Mutating a minibinder against an Amycolatopsis chorismate mutase domain-containing protein

The target is a chorismate mutase domain-containing protein from Amycolatopsis.

Target sequence: MPEQQGTLDFRTDRARIDQLDQSIIALLRQRLEISRSIQQRRTETGGARIAEGREEAVIGRYRDALGGTGGALAETLLRLCRGTEPGRTRP

Starting binder sequence: SSSLSSAEREEIAMLIAIATVARAAILKQNGSGYTDEDFDEYFDRTREKIKGSPRALAEFERLIAAFRA

Predicted complex (target, then binder):
Amino acid sequence: MPEQQGTLDFRTDRARIDQLDQSIIALLRQRLEISRSIQQRRTETGGARIAEGREEAVIGRYRDALGGTGGALAETLLRLCRGTEPGRTRP
Amino acid sequence: SSSLSSAEREEIAMLIAIATVARAAILKQNGSGYTDEDFDEYFDRTREKIKGSPRALAEFERLIAAFRA
Repeated sequence: MPEQQGTLDFRTDRARIDQLDQSIIALLRQRLEISRSIQQRRTETGGARIAEGREEAVIGRYRDALGGTGGALAETLLRLCRGTEPGRTRP
Repeated sequence: SSSLSSAEREEIAMLIAIATVARAAILKQNGSGYTDEDFDEYFDRTREKIKGSPRALAEFERLIAAFRA
């Protein structure tokens, strides 16, 4: 693997880009697993209302960081967390 | 084992789609100098990775549309 030198030119380092995407995917999987575990515990204690407020907070956090695209990303991620997606709003 | 169920493959494809658009959004926000053609090439690479998951591909196109709005 050639040594990457200190530029932010992602266009010239596809192997490095692929590795970074793998790391992002791993973090997203970890988030999904934690979110599903929390949701499972909440259903035993009447947590549906709490989940709704947290979903709004998650969407807001992503939107604050990444704009409208962030909001859309968060919505997709939350559908995955609920475990019945992508079929909640059927294609 | 390294064998993945079809549900696991679909989840991974969805995560790849999300990661691609998230990274594209970061690059655009930071003024990276990435051209529209650079983004198209990046999106095409992801389409190839996830083409076996029609649901992930549909969601990817929806996320790209949000990115370009």

All structures and binding outcomes here are computed predictions, not measurements.

Binder Arg23 rests against target Ile17, while binder Glu59 hydrogen-bonds to target Thr76 and forms a salt bridge with Arg79. What do Arg23→Met and Glu59→Lys do together?

Result: Predicted affinity decreases sharply, so the starting design remains the baseline. No reliable complex emerges. Lysine probably faces repulsion from target Arg79, though the mutations' effects cannot be separated.

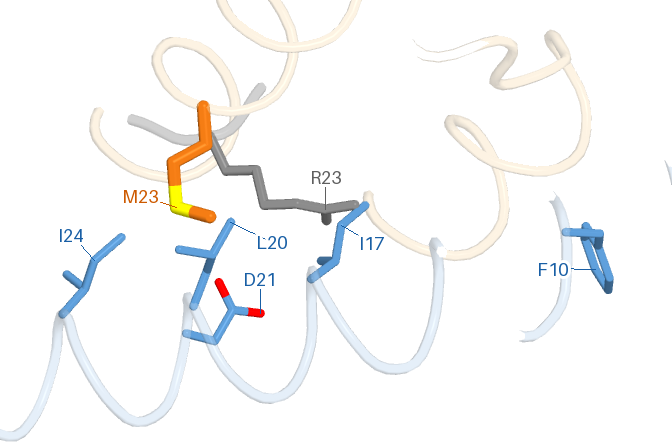
Arg23→Met near target Ile17, Leu20 and Ile24, with the old side chain gray, the new one orange and target residues blue. Throughout, dashed lines are the polar contacts of just the one model drawn; the text follows the consensus of the predictions, so the two can differ.

In the binder's first helix, Val21 contacts target Leu73. How does Val21→Leu fare?

Result: Predicted affinity is essentially unchanged, and valine stays. Leucine reaches target Thr69 as well as Leu73, suggesting room for a larger side chain but little reward for it.

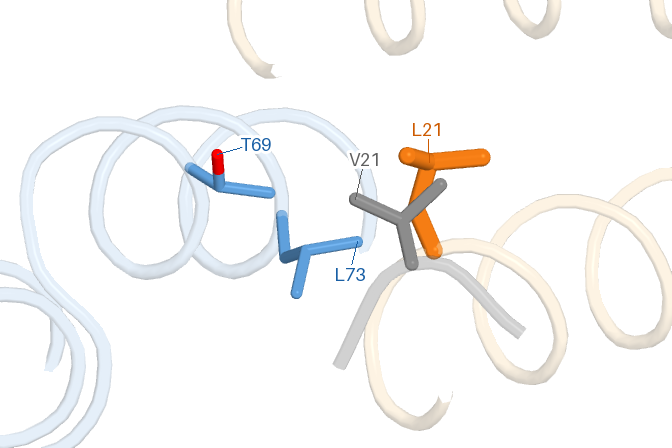
Val21→Leu beside target Thr69 and Leu73.

Lys49, in the binder's second helix, only grazes target Asp18. What follows from Lys49→Leu?

Result: The mutation is predicted to weaken binding and is dropped. The candidate cannot be placed with confidence. Opposite charges attract even without close packing, so lysine may contribute more than its faint contact suggests.

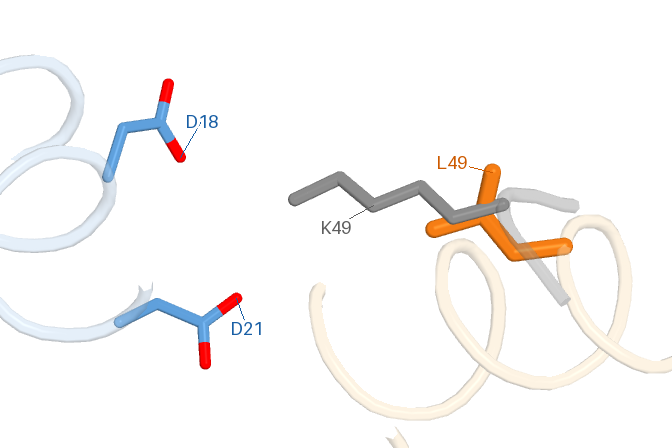
Lys49→Leu near target Asp18 and Asp21.

Binder Glu11, in the first helix, lies against target Leu32 and pairs with Arg36; binder Arg55, in the third, has no consistent target contact. What about Glu11→Trp with Arg55→Leu?

Result: The pair is predicted to impair binding, and the baseline stands. The bound arrangement is uncertain. Losing the salt bridge is a plausible cause, although this candidate isolates neither mutation.

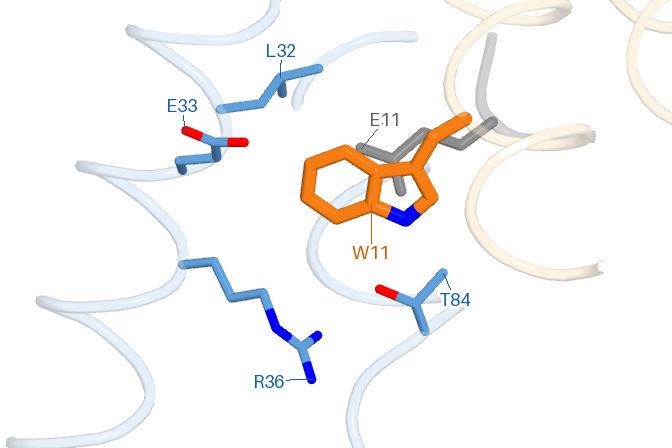
Glu11→Trp near target Leu32 and Arg36.

Ile18, midway along the binder's first helix, nestles among target Leu28, Leu73, Thr76 and Leu77. What does Ile18→Glu do?

Result: Predicted affinity decreases steeply, and isoleucine stays. No dependable binding geometry is found, probably because a carboxylate would have to shed water in a largely hydrophobic pocket with no compensating charge.

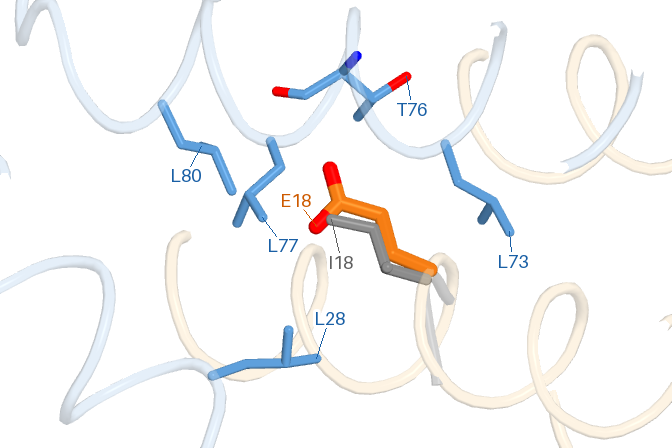
Ile18→Glu, overlaid on the baseline's pose, among target Leu28, Leu73, Thr76 and Leu77.

Binder Glu11 touches target Leu32 while pairing its charge with Arg36. What happens with Glu11→Met alone?

Result: This candidate is predicted to bind more weakly and is set aside. Its contacts cannot be assigned reliably. Methionine offers a flexible chain but no charge, which points to the salt bridge as the loss that matters.

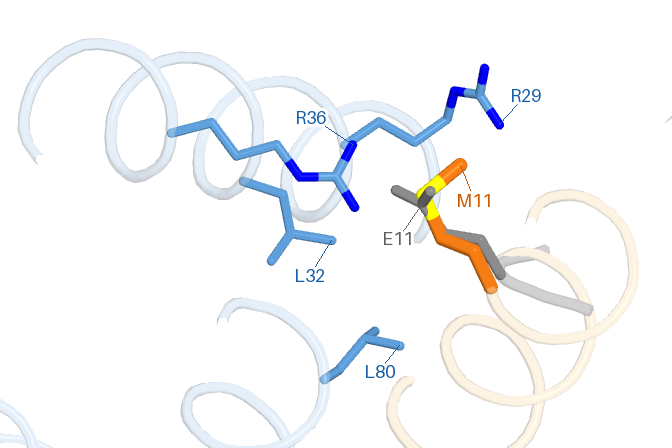
Glu11→Met near target Arg29, Leu32 and Arg36.

How does Glu11→Leu, a branched hydrophobic replacement for that same neighbor of target Leu32 and Arg36, compare with the baseline?

Result: Predicted affinity decreases, so glutamate remains. Again there is no convincing complex. Whatever packing leucine could offer target Leu32 apparently cannot replace the attraction to Arg36.

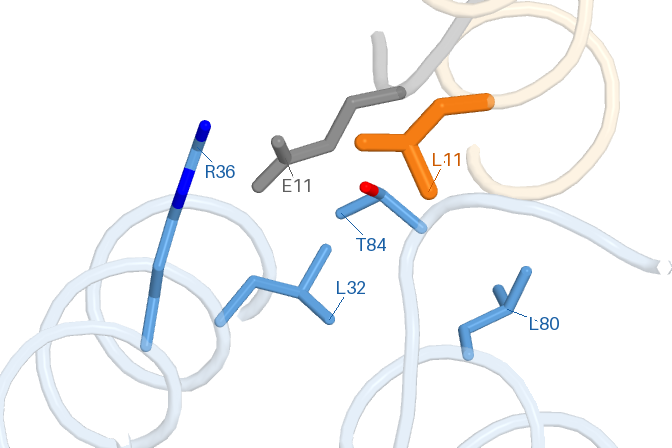
Glu11→Leu near target Leu32, Arg36 and Leu80.

Ala22, in the binder's first helix, just brushes target Leu73. What is the effect of Ala22→Val?

Result: Predicted binding holds level, and the mutation is not kept. Valine contacts target Ile24 and Leu73, and binder Tyr34 gains contact with target Ile17. Extra contacts evidently need not bring a net benefit.

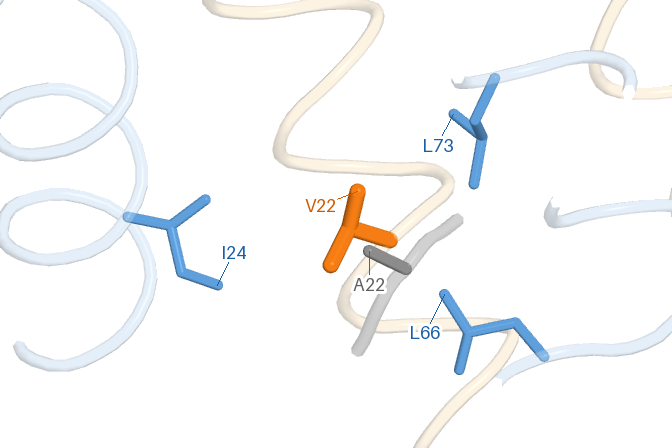
Ala22→Val among target Ile24, Leu66 and Leu73.

Binder Ile16, in the first helix, touches target Ile25, and the binder's loop residue Tyr34 leans on target Phe10. What comes of Ile16→Arg with Tyr34→Trp?

Result: Predicted affinity increases, and both mutations enter the baseline. Arg16 still touches target Ile25, presumably through its hydrocarbon stem, while Trp34 lies against target Ile17. The larger ring may cover that hydrophobic surface well, but either mutation could be responsible.

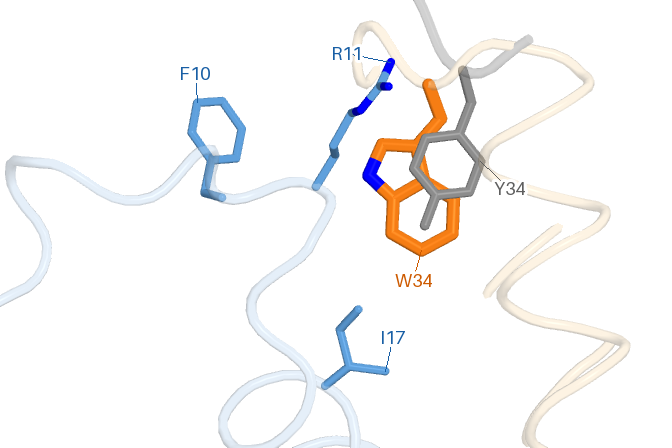
Tyr34→Trp near target Phe10, Arg11 and Ile17.

In the binder's third helix, Glu59 engages target Thr76 and Arg79, and Phe67 meets target Thr69 in the starting model. How do Glu59→Tyr and Phe67→Gln fare?

Result: Together they are predicted to impair binding severely, and neither is kept. The binder has no well-defined placement. Loss of the Arg79 salt bridge is again a suspect, though removing phenylalanine's packing may also matter.

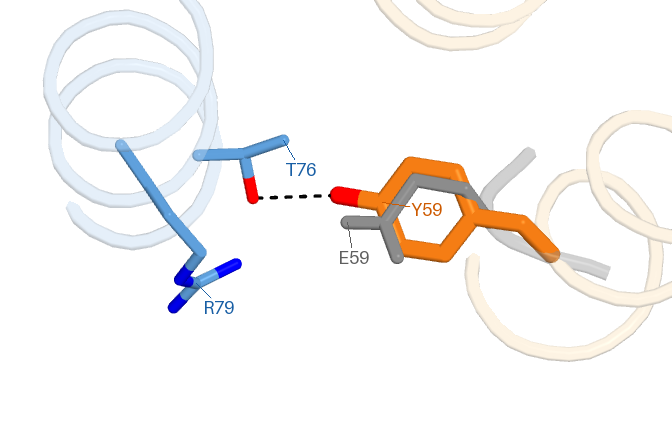
Glu59→Tyr beside target Thr76 and Arg79.

Ile12, in the binder's first helix, makes only glancing contact with target Arg29. What does Ile12→Glu change?

Result: It is predicted to strengthen binding and joins the baseline. Contact with Arg29 remains marginal in this model, while binder Leu63 gains contact with target Thr76. Longer-range attraction between glutamate and arginine may explain the benefit.

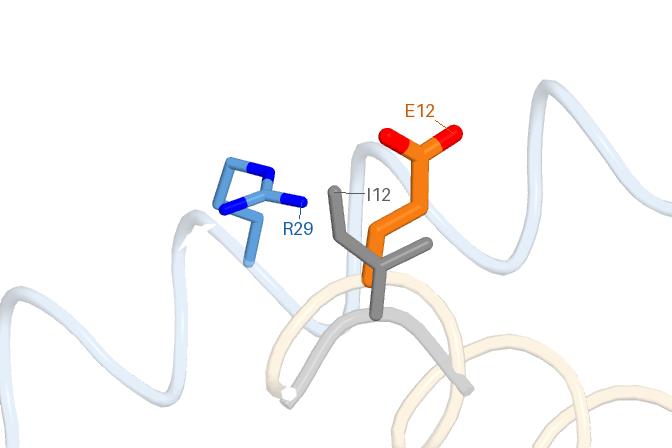
Ile12→Glu beside target Arg29.

Binder Leu15, one helical turn along, sits against target Ile25, Arg29 and Leu80. What is the outcome of Leu15→Glu?

Result: Predicted affinity decreases greatly, and leucine stays. Glutamate forms a salt bridge with target Arg29 and touches Leu32, but gives up Ile25 and Leu80. Binder Glu11 and Asp38 also lose contact with target Leu32 and Phe10, respectively. The new charge pair seems a poor trade for hydrophobic packing.

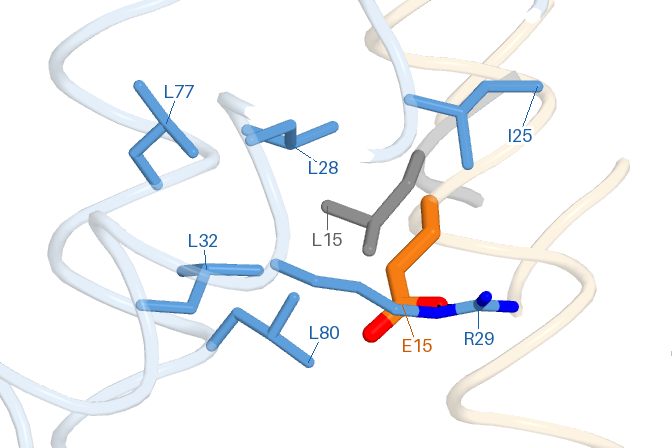
Leu15→Glu among target Ile25, Arg29, Leu32 and Leu80.

Late in the binder's first helix, Ile26 scarcely reaches target Leu66. How does its isomer perform in Ile26→Leu?

Result: There is no appreciable change in predicted affinity, so the baseline holds. Leucine settles against target Leu66, and the backbone of binder Ala66 hydrogen-bonds to target Thr69, but binder Asp38 leaves target Phe10. These shifts may offset one another.

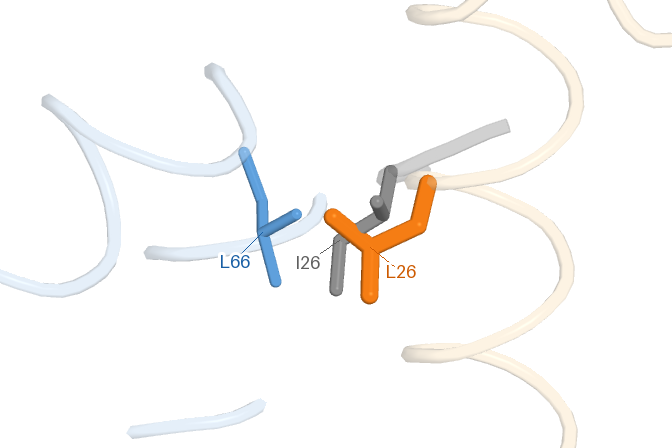
Ile26→Leu beside target Leu66.

Binder Ile18 now contacts target Leu28, Thr76 and Leu77. What happens when Ile18→Val shortens it by a carbon?

Result: Predicted binding stays about the same, and isoleucine is retained. Valine keeps those partners, suggesting that the pocket tolerates a smaller hydrophobic residue. Among changes elsewhere, binder Arg23 gains a salt bridge with target Asp21, while binder Leu15 loses target Ile25 and Leu80.

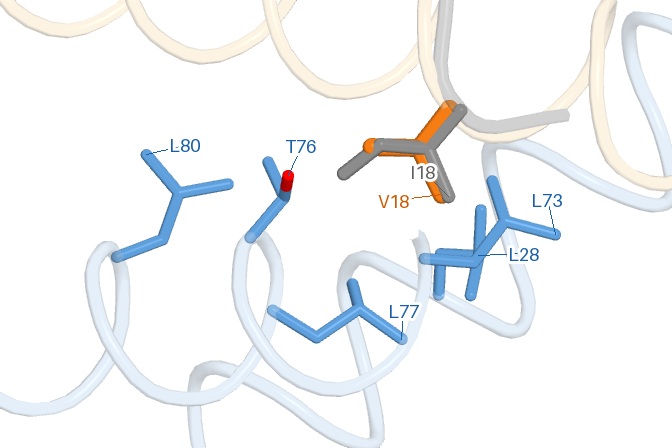
Ile18→Val among target Leu28, Thr76 and Leu77.

In the current baseline, binder Glu11 forms salt bridges with target Arg29 and Arg36 and touches Leu32. What does Glu11→Arg do?

Result: Reversing the charge is predicted to weaken binding, and the candidate is discarded. Arginine preserves the Leu32 contact but brings positive charge close to target Arg36, probably turning attraction into repulsion.

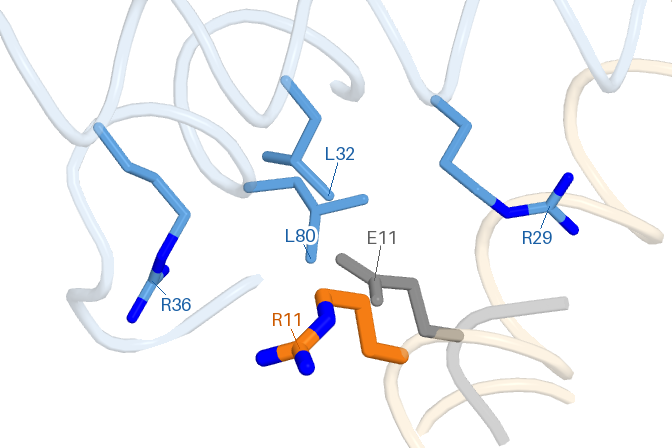
Glu11→Arg near target Arg29, Leu32 and Arg36.

What if Glu11→Ser replaces that same partner of target Arg29, Leu32 and Arg36 with a small polar residue?

Result: Predicted affinity decreases, leaving glutamate in place. Serine hydrogen-bonds to target Arg36 but lacks the salt bridges and the Leu32 contact. Polarity alone appears insufficient, since every replacement tried here removes the negative charge and is predicted to impair binding.

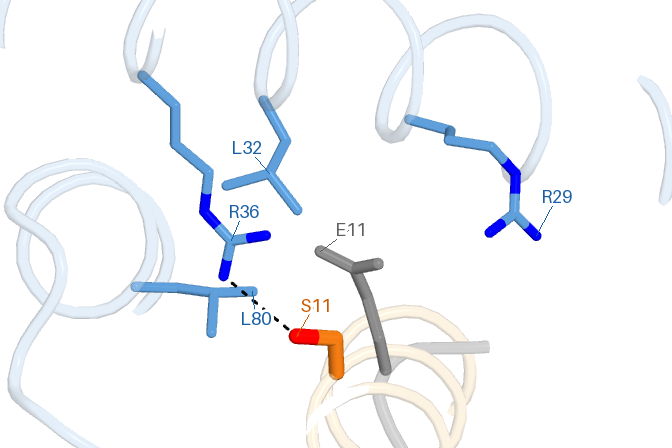
Glu11→Ser near target Arg29, Leu32 and Arg36.

Binder Ala19, in the first helix, abuts target Ile24; binder Arg45, in the second, lies against the similarly charged target Arg14. How do Ala19→Met and Arg45→Asp fare together?

Result: A large decrease in predicted affinity keeps both out of the baseline. With no trustworthy complex, the cause is unclear. Methionine may crowd a tight space, or aspartate may be repelled by nearby target Asp18.

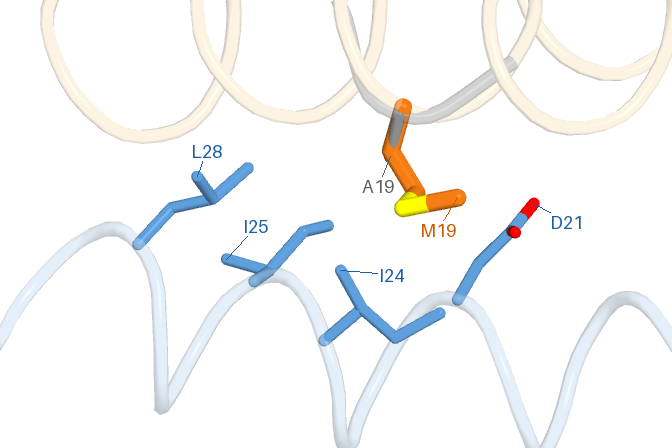
Ala19→Met among target Asp21, Ile24, Ile25 and Leu28.

Arg23, in the binder's first helix, now rests on target Leu20 and Ile24. What follows from Arg23→Leu?

Result: The mutation is predicted to improve binding greatly and is carried forward. Leucine contacts target Ile17, Leu20 and Ile24, and the backbone of binder Ala66 gains a hydrogen bond to target Thr69. This hydrophobic patch likely suits an uncharged side chain, which also suggests that Glu59→Lys drove the loss in the earlier candidate carrying Arg23→Met.

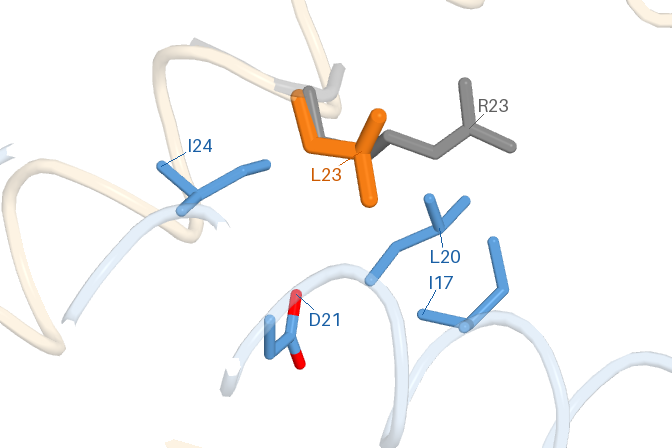
Arg23→Leu against target Ile17, Leu20 and Ile24.

Binder Val21 touches target Leu73, whereas Gly52, in a binder loop, has no lasting target contact. What do Val21→Leu and Gly52→Asp do?

Result: Predicted affinity hardly moves, and neither is adopted. Leu21 trades target Leu73 for Thr69, and Asp52 finds no stable partner. Binder Ala22 loses target Leu73, and binder Ala66 loses its hydrogen bond. The contacts appear to be rearranged without net gain.

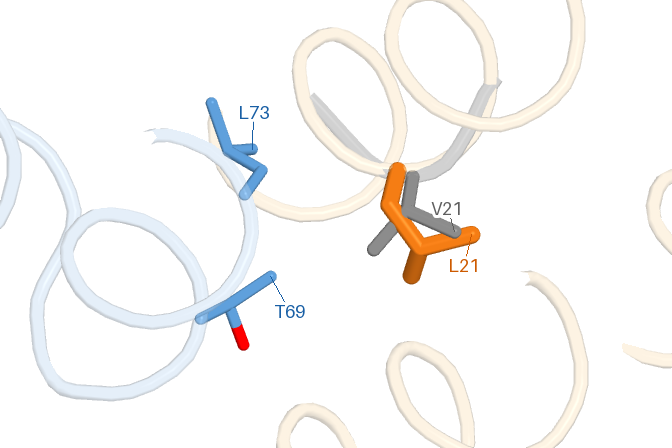
Val21→Leu near target Thr69 and Leu73.

The best design overall carries Ile12→Glu, Ile16→Arg, Arg23→Leu and Tyr34→Trp. Its interface is confidently modelled, and its predicted binding is far stronger than the starting design's.

Final binder sequence: SSSLSSAEREEEAMLRAIATVALAAILKQNGSGWTDEDFDEYFDRTREKIKGSPRALAEFERLIAAFRA

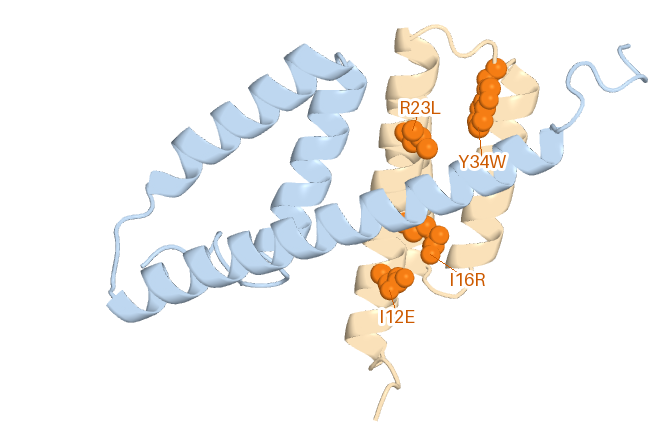
The final complex, with the target pale blue, the binder pale orange and side chains that differ from the start as orange spheres.

The predictions favor a hydrophobic face on the binder's first helix: Leu15 against target Arg29 and Leu32, isoleucine or valine at position 18 against target Leu28, Thr76 and Leu77, and especially Leu23 over target Ile17, Leu20 and Ile24. Binder Arg16 and Trp34 are favored as a pair. Position 19 may need to stay small, although it is never tested alone.

Around this core, the predictions favor complementary charges. In the final model, binder Glu11, Glu12 and Glu59 pair with target Arg36, Arg29 and Arg79, respectively, while binder Arg45 and Lys49 pair with target Asp18.

They argue against glutamate at binder positions 15 and 18, against removing the charge of Glu11 or Lys49 and, on evidence from paired mutations only, against replacing Glu59. The modest hydrophobic swaps at positions 21, 22 and 26 are tolerated but bring no predicted gain.